Client: The target is a bacterial ASCH domain-containing protein, possibly just one domain of it. Its site combines a helical face with neighboring loops, and the binder is a nanobody.

Target sequence: MRRMSFALTKEQVKNQSKNVTRRQGWANLKPGDLVQPVEKCMGLKKGEKQKLIGGPIRILSNRPEPVDAIRISKNECVREGFPDWTAREFIALYCATNKIKPGDTCNRIHFEYVNPL

Starting nanobody: QVQLVESGGGLVQAGGSLRLSCAASGFTFPPVVFAWFRRAPGKEREFVAAITVKNSWAYYADSVKGRFTISRDHAKNTVSLQMNSLRPEDTAVYYCAAITLYEDDYGIPDVDVYWGQGTRVTVSA

A model of the two together, with the target as the first chain:
């Protein structure tokens, strides 16, 4: 089972309020795949174990789209786990951290929780 | 001209604290987010913390959550990073960033990131 870091949205995954994540480099996830959310995938010290965030998630869809497509609906920021952020704020931070432009492609990954609360 | 000036870096022992400041001015288009990034020797620049301009919502990388606090003084147009419980792995040059989102004459959105010069933080064991 692949492990995916949710360092910035740990609480939203823990309380299951997040069901969409936009990623670079995850193009090969397919509907039905199981993924285990973790707090940290990289930068672990020798002997340090990844801390799990709840149970597994199931991939429902994985589609390429421009980052700025998040503007389609205010509900997209809610699905990303940022209910108080605007799409403009999300786009700004996402593009700066990933060194890409709003028109560049990300993978929009929609998922469900295998063991819902 | 857009200017971002960081201050407050220095040498500190592990477990210590520092407060970084960033004075920002000269924007044609107001930023939507201010952020701190850092670059350790031989590594890529990484995200540390961000704060939204509109409602001051803070956001943190996992590695600094609970130890660092980003804040903004709207009246002074400054952004600060309070760094507590510092560790040797926090050693880096810290950069203030102002992130603007705008549309060009054709309605195509783009992001500009304005960077300060950086301030060095060294955490000794």
């Amino acid at each position: 089972m692949r492990r995916m870091s949710f360092a910035l949205t740990k609480e939203q995954v823990k309380n299951q309020s997040k069901n969409v994540t936009r990623r670079q480099g995850w193009a090969n996830l397919k509907p039905g795949d199981l993924v285990q959310p973790v707090e940290k995938c990289m930068g672990l010290k020798k002997g340090e174990k990844q801390k799990l965030i709840g149970g597994p998630i199931r991939i429902l869809s994985n589609r390429p789209e421009p980052v700025d497509a998040i503007r389609i609906s205010k509900n997209e920021c809610v699905r990303e786990g940022f209910p108080d952020w605007t799409a403009r704020e999300f786009i700004a931070l996402y593009c700066a951290t990933n060194k890409i432009k709003p028109g560049d492609t990300c993978n929009r990954i929609h998922f469900e929780y295998v063991n819902p609360l | 001209q857009v200017q971002l000036v960081e201050s407050g870096g220095g040498l500190v022992q592990a477990g210590g604290s520092l407060r970084l400041s960033c004075a920002a001015s000269g924007f044609t288009f107001p930023p939507v987010v201010f952020a701190w990034f850092r670059r350790a020797p031989g590594k890529e620049r990484e995200f540390v913390a961000a704060i939204t301009v509109k409602n001051s919502w803070a956001y943190y990388a996992d590695s600094v959550k609970g130890r660092f606090t980003i804040s903004r003084d709207h009246a002074k147009n400054t952004v600060s990073l309070q760094m507590n419980s510092l560790r040797p792995e926090d050693t880096a040059v810290y950069y203030c960033a102002a992130i603007t989102l705008y549309e060009d004459d054709y309605g195509i959105p783009d992001v500009d990131v304005y960077w300060g010069q950086g301030t060095r933080v060294t955490v000794s064991a």

How do they meet?

Consultant: Every structure and binding effect here is computed rather than measured. Numbering runs sequentially along each chain, without an antibody scheme. The nanobody's CDR loops and part of its framework cover the target helix from Arg88 to Thr97. CDR2 also reaches target Asp84 and Trp85, while CDR3 extends to target Arg71 and Pro102. Each mutant is compared with the baseline, the best design so far.

Client: What does valine 33 to lysine do in CDR1?

Consultant: It is strongly disfavored by the calculation. Binder Val33 rests against target Glu89, so lysine might seem a natural partner, but the mutant has no reliable modelled pose. Possibly a long, charged side chain cannot fit so close to the helix.

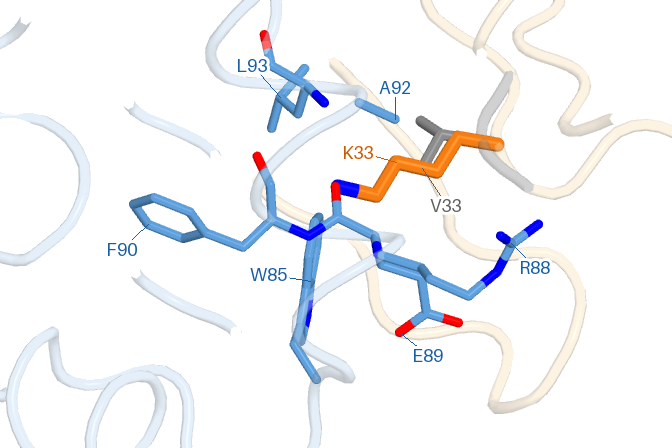
Valine 33 to lysine is laid onto the baseline pose near target Trp85, Glu89 and Leu93, with the old side chain gray, the new one orange and target residues blue. These views use one predicted model apiece and draw its polar contacts as dashes; some don't hold up in repeat predictions, and the text doesn't count them.

Client: And isoleucine 99 to phenylalanine, in CDR3?

Consultant: That mutant underperforms in silico. Binder Ile99 covers a hydrophobic patch formed by target Ala92, Leu93 and Ala96. The new placement is uncertain, though a rigid ring may be too bulky there.

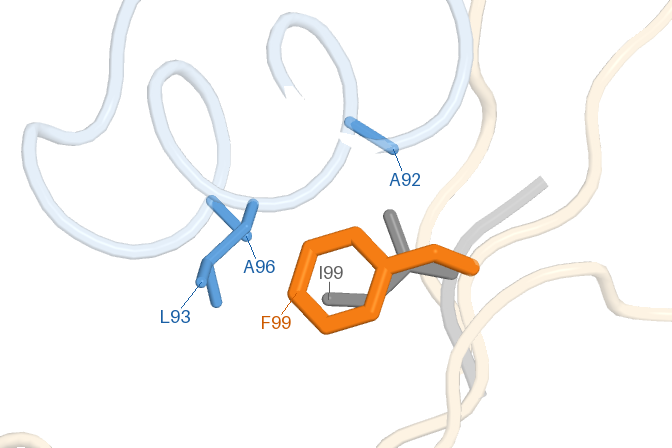
Isoleucine 99 to phenylalanine is overlaid on the baseline pose beside target Ala92, Leu93 and Ala96.

Client: How about valine 32 to lysine, in CDR1?

Consultant: The calculation disfavors it. Binder Val32 only grazes target Arg88, Glu89 and Ala92. No dependable pose emerges with lysine, so contacts leave the result unexplained.

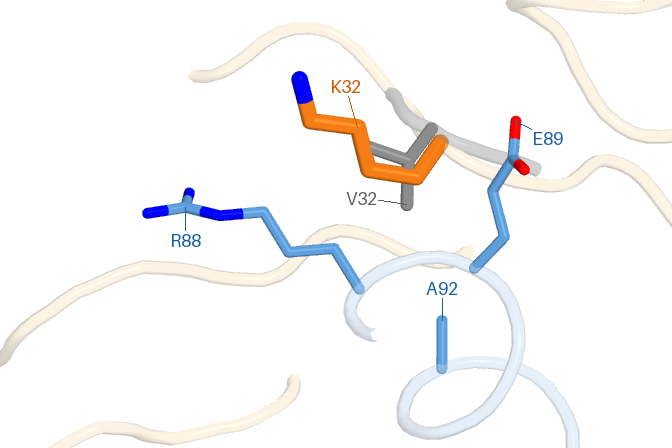
Valine 32 to lysine appears with target Arg88, Glu89 and Ala92.

Client: What happens with threonine 52 to tyrosine, in CDR2?

Consultant: It underperforms in silico. Binder Thr52 nestles against target Trp85 and Glu89. The mutant cannot be placed with confidence, but crowding by the much larger tyrosine is a plausible cause.

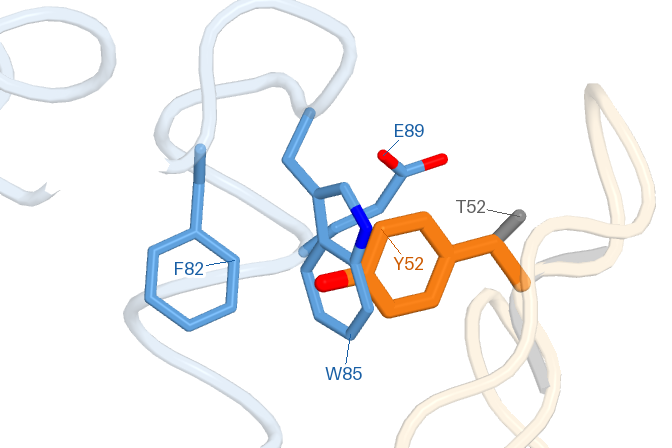
Threonine 52 to tyrosine is superimposed on the baseline pose near target Phe82, Trp85 and Glu89.

Client: And serine 56 to aspartate, in the same loop?

Consultant: The calculation rates it about level, so the baseline stays. Neither side chain keeps a steady hold on the target. Elsewhere, binder Pro109 loses contact with target Asp68, at no evident cost.

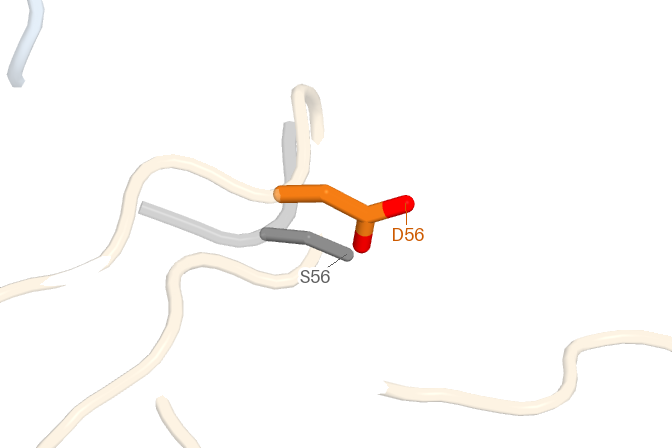
Serine 56 to aspartate is shown with no target residue near enough to draw.

Client: What about lysine 54 to arginine, also in CDR2?

Consultant: This swap is favored by the calculation and enters the baseline. Binder Lys54 merely brushes target Glu89. Arginine forms a salt bridge with it, lies against target Thr86 and hydrogen bonds to the backbone of target Asp84. The charge is unchanged, so the benefit probably comes from the broad guanidinium group reaching several partners. Binder Leu101 also gains contact with target Ile91.

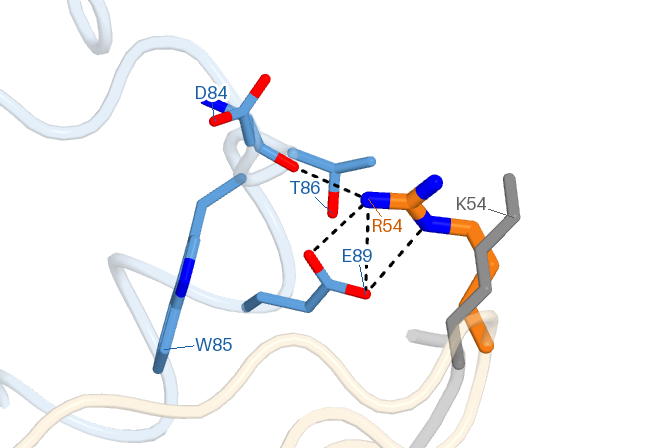
Lysine 54 to arginine is shown among target Asp84, Trp85, Thr86 and Glu89.

Client: Suppose valine 32 to tyrosine comes with leucine 101 to lysine, in CDR3?

Consultant: The pair underperforms badly in silico. In the baseline, binder Val32 skims the helix, while binder Leu101 leans on target Arg88 and Ile91 and hydrogen bonds to that arginine through its own backbone. The mutant lacks a trustworthy pose. Lysine might repel the arginine, but this pair cannot separate the two swaps.

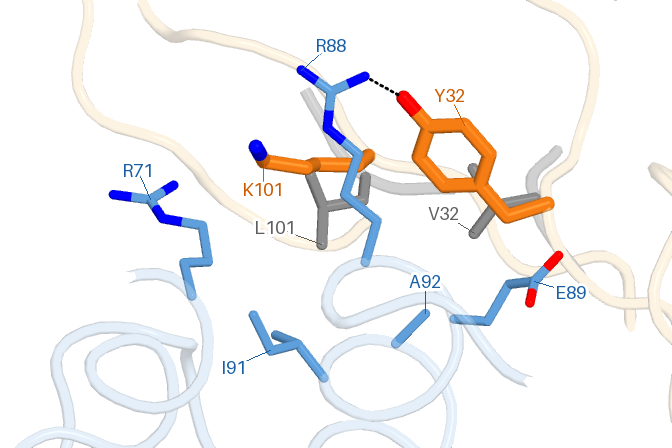
Valine 32 to tyrosine and leucine 101 to lysine appear near target Arg71, Arg88, Glu89 and Ile91.

Client: And asparagine 55 to alanine in CDR2, with leucine 101 to aspartate?

Consultant: Together they are disfavored by the calculation. Binder position 55 gives up a faint contact with target Asp84. Binder Asp101 gains a salt bridge to target Arg88 but lacks leucine's backbone hydrogen bond and contact with target Ile91. Despite some new packing elsewhere, the bridge from binder Glu103 to target Arg71 also disappears. The losses may outweigh the new charge pair, though neither swap is isolated.

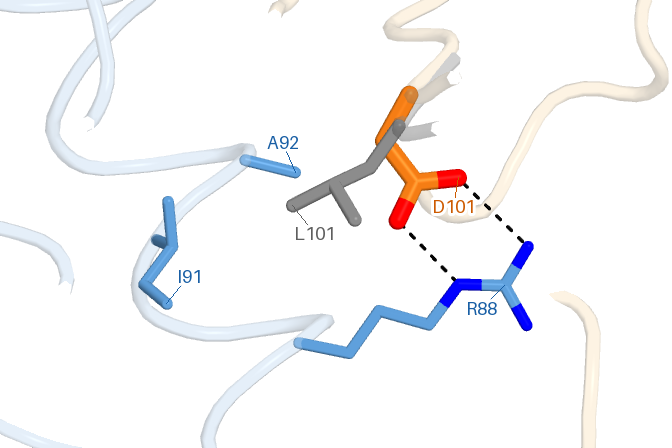
Leucine 101 to aspartate is drawn beside target Arg88, Ile91 and Ala92.

Client: How does proline 109 to leucine fare in CDR3?

Consultant: It outperforms the baseline in silico and is carried forward. Binder Pro109 touches target Asp68, Arg71 and Pro102, and leucine keeps the latter two. Nearby, binder Val111 gains contact with target Ala92 and a backbone hydrogen bond to target Lys101, while binder Arg45 no longer sits near the like-charged target Lys99. Removing proline's constraint may let the loop settle better.

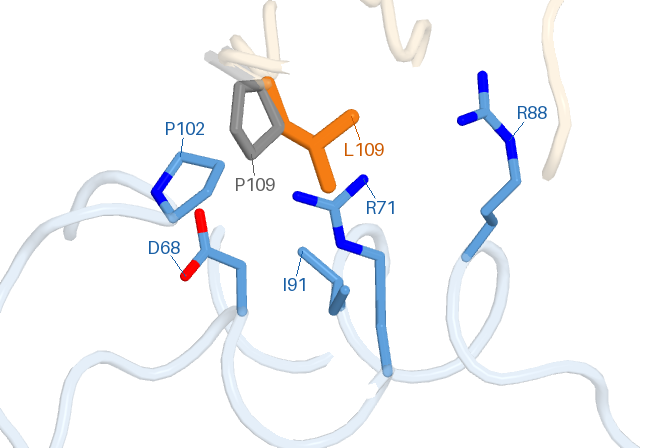
Proline 109 to leucine is shown with target Asp68, Arg71 and Pro102.

Client: What about leucine 101 to lysine alone?

Consultant: The calculation strongly disfavors it. Binder Leu101 lies against target Arg88 and Ile91, whereas lysine yields no convincing pose. A positive charge probably suits neither neighbor. This swap could account for the earlier result with binder Tyr32, whose own effect remains unknown.

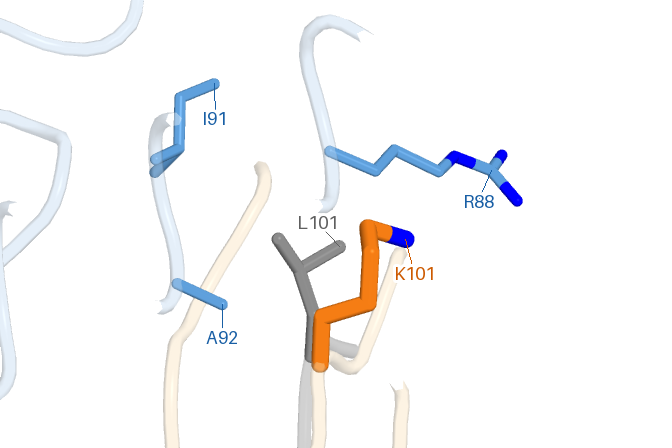
Leucine 101 to lysine appears beside target Arg88, Ile91 and Ala92.

Client: And tryptophan 57 to serine in CDR2, plus valine 111 to aspartate in CDR3?

Consultant: The mutant is favored by the calculation, and both swaps join the baseline. Binder Trp57 rests on target Asp84, whereas serine hydrogen bonds to target Trp85. Binder Asp111 gives up valine's contacts with target Ala92 and Cys95, keeps those with target Pro102 and Lys101, and adds a salt bridge to that lysine. Binder Leu101 regains its backbone bond to target Arg88 but leaves target Ile91. Polar partners seem to suit these target loops, although neither swap can take the credit alone.

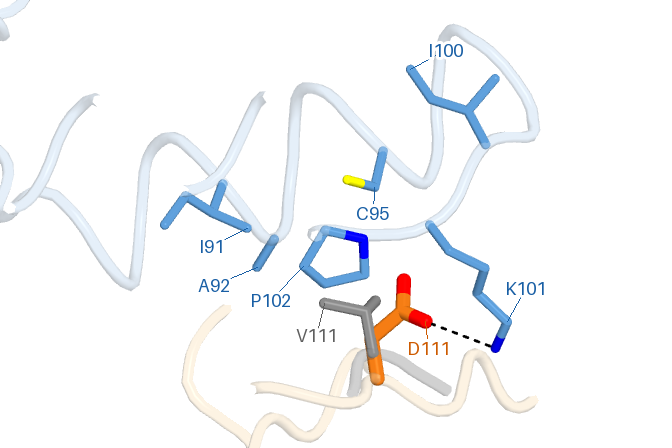
Valine 111 to aspartate is drawn near target Ala92, Cys95, Lys101 and Pro102.

Client: What does leucine 101 to phenylalanine do?

Consultant: It underperforms by a wide margin in silico. The ring touches target Ile91 and Ala92 as well as Arg88, but the backbone hydrogen bond is gone. Binder Val33 also loses target Trp85, and binder Val113 loses target Ala96. The extra bulk may shift the nanobody on the helix.

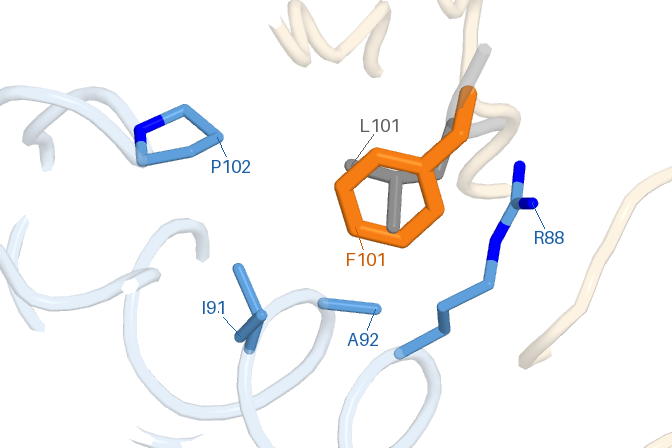
Leucine 101 to phenylalanine is shown with target Arg88, Ile91, Ala92 and Pro102.

Client: And aspartate 110 to lysine, in CDR3?

Consultant: It makes little difference in silico and is not kept. Binder Asp110 forms a salt bridge with target Lys101, while lysine only grazes target Pro102. Backbone hydrogen bonds from binder Gly107 and Asp111 vanish too. The contacts do not explain why these losses are tolerated.

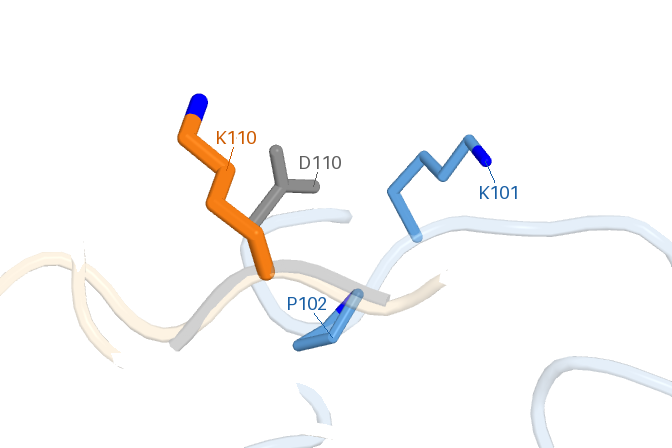
Aspartate 110 to lysine appears next to target Lys101 and Pro102.

Client: How about valine 32 to leucine with valine 33 to alanine?

Consultant: That combination is heavily disfavored by the calculation. Binder Leu32 sits more firmly on target Arg88, but binder Ala33 trades target Trp85 and Glu89 for Leu93, which binder Phe47 stops touching. Alanine may leave its space underfilled, though either swap could be responsible.

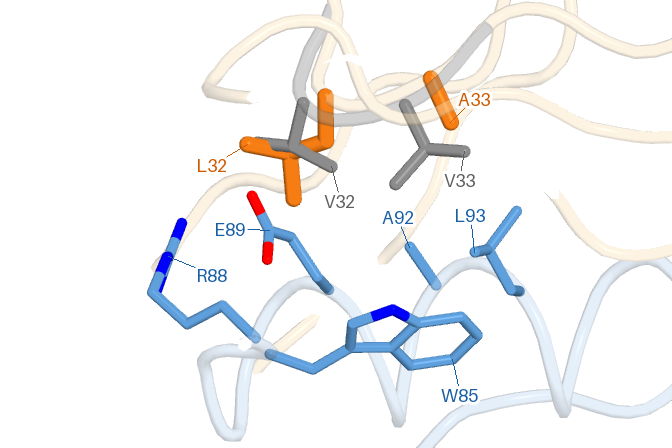
Valine 32 to leucine and valine 33 to alanine are drawn with target Trp85, Arg88, Glu89 and Leu93.

Client: And serine 57 to glycine with glutamate 103 to aspartate, in CDR2 and CDR3?

Consultant: This mutant falls far behind, underperforming sharply in silico. Glycine loses serine's hydrogen bond to target Trp85. Binder Asp103 keeps the bridge to target Arg71 and adds one to target Arg88. Meanwhile, binder Tyr59 switches its hydrogen bond from the backbone of target Gly81 to that of target Leu8, and binder Val33 parts from target Trp85. The interface appears to shift, but the cause cannot be assigned to one swap.

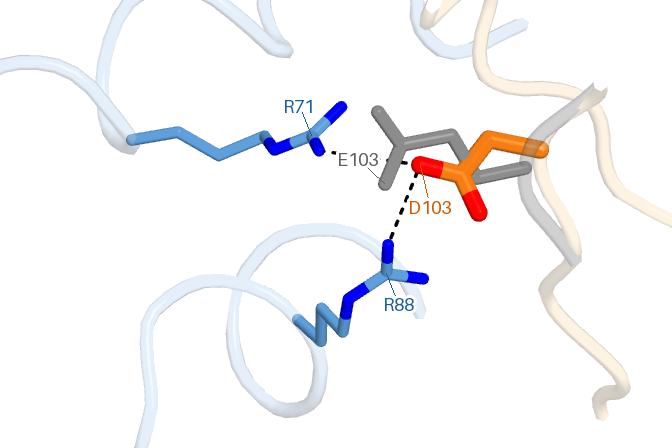
Glutamate 103 to aspartate is shown with target Arg71 and Arg88.

Client: Which design comes out best overall?

Consultant: The one combining lysine 54 to arginine, tryptophan 57 to serine, proline 109 to leucine and valine 111 to aspartate. It far outperforms the start in silico, with a confidently predicted interface.

Its sequence: QVQLVESGGGLVQAGGSLRLSCAASGFTFPPVVFAWFRRAPGKEREFVAAITVRNSSAYYADSVKGRFTISRDHAKNTVSLQMNSLRPEDTAVYYCAAITLYEDDYGILDDDVYWGQGTRVTVSA

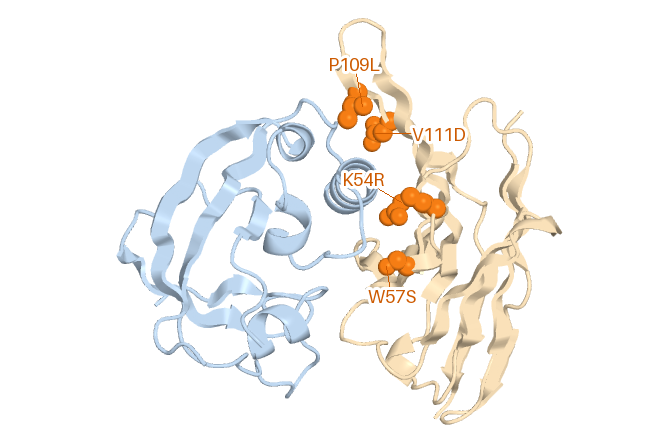
The whole final complex shows the target in pale blue and the binder in pale orange, with side chains that differ from the start as orange spheres.

Client: So what does this target want from a binder?

Consultant: Along the target helix, the predictions favor modestly sized, uncharged side chains: binder Val33, Thr52, Ile99 and Leu101. Framework Phe37 and Phe47 add packing against target Thr97 and Leu93.

Around that center, they favor complementary polar groups. Binder Arg54 pairs with target Glu89, and binder Glu103 with target Arg71. Binder Ser57 and Asp111, supported only as a pair, meet target Trp85 and Lys101. Leucine is preferred to proline at binder position 109, while positions 56 and 110 each tolerate the one swap tried.

The predictions argue against lysine at binder positions 32, 33 and 101, and against aromatic rings at 52, 99 and 101. They also discourage gaining a salt bridge or local packing at the expense of contacts across the rest of the interface.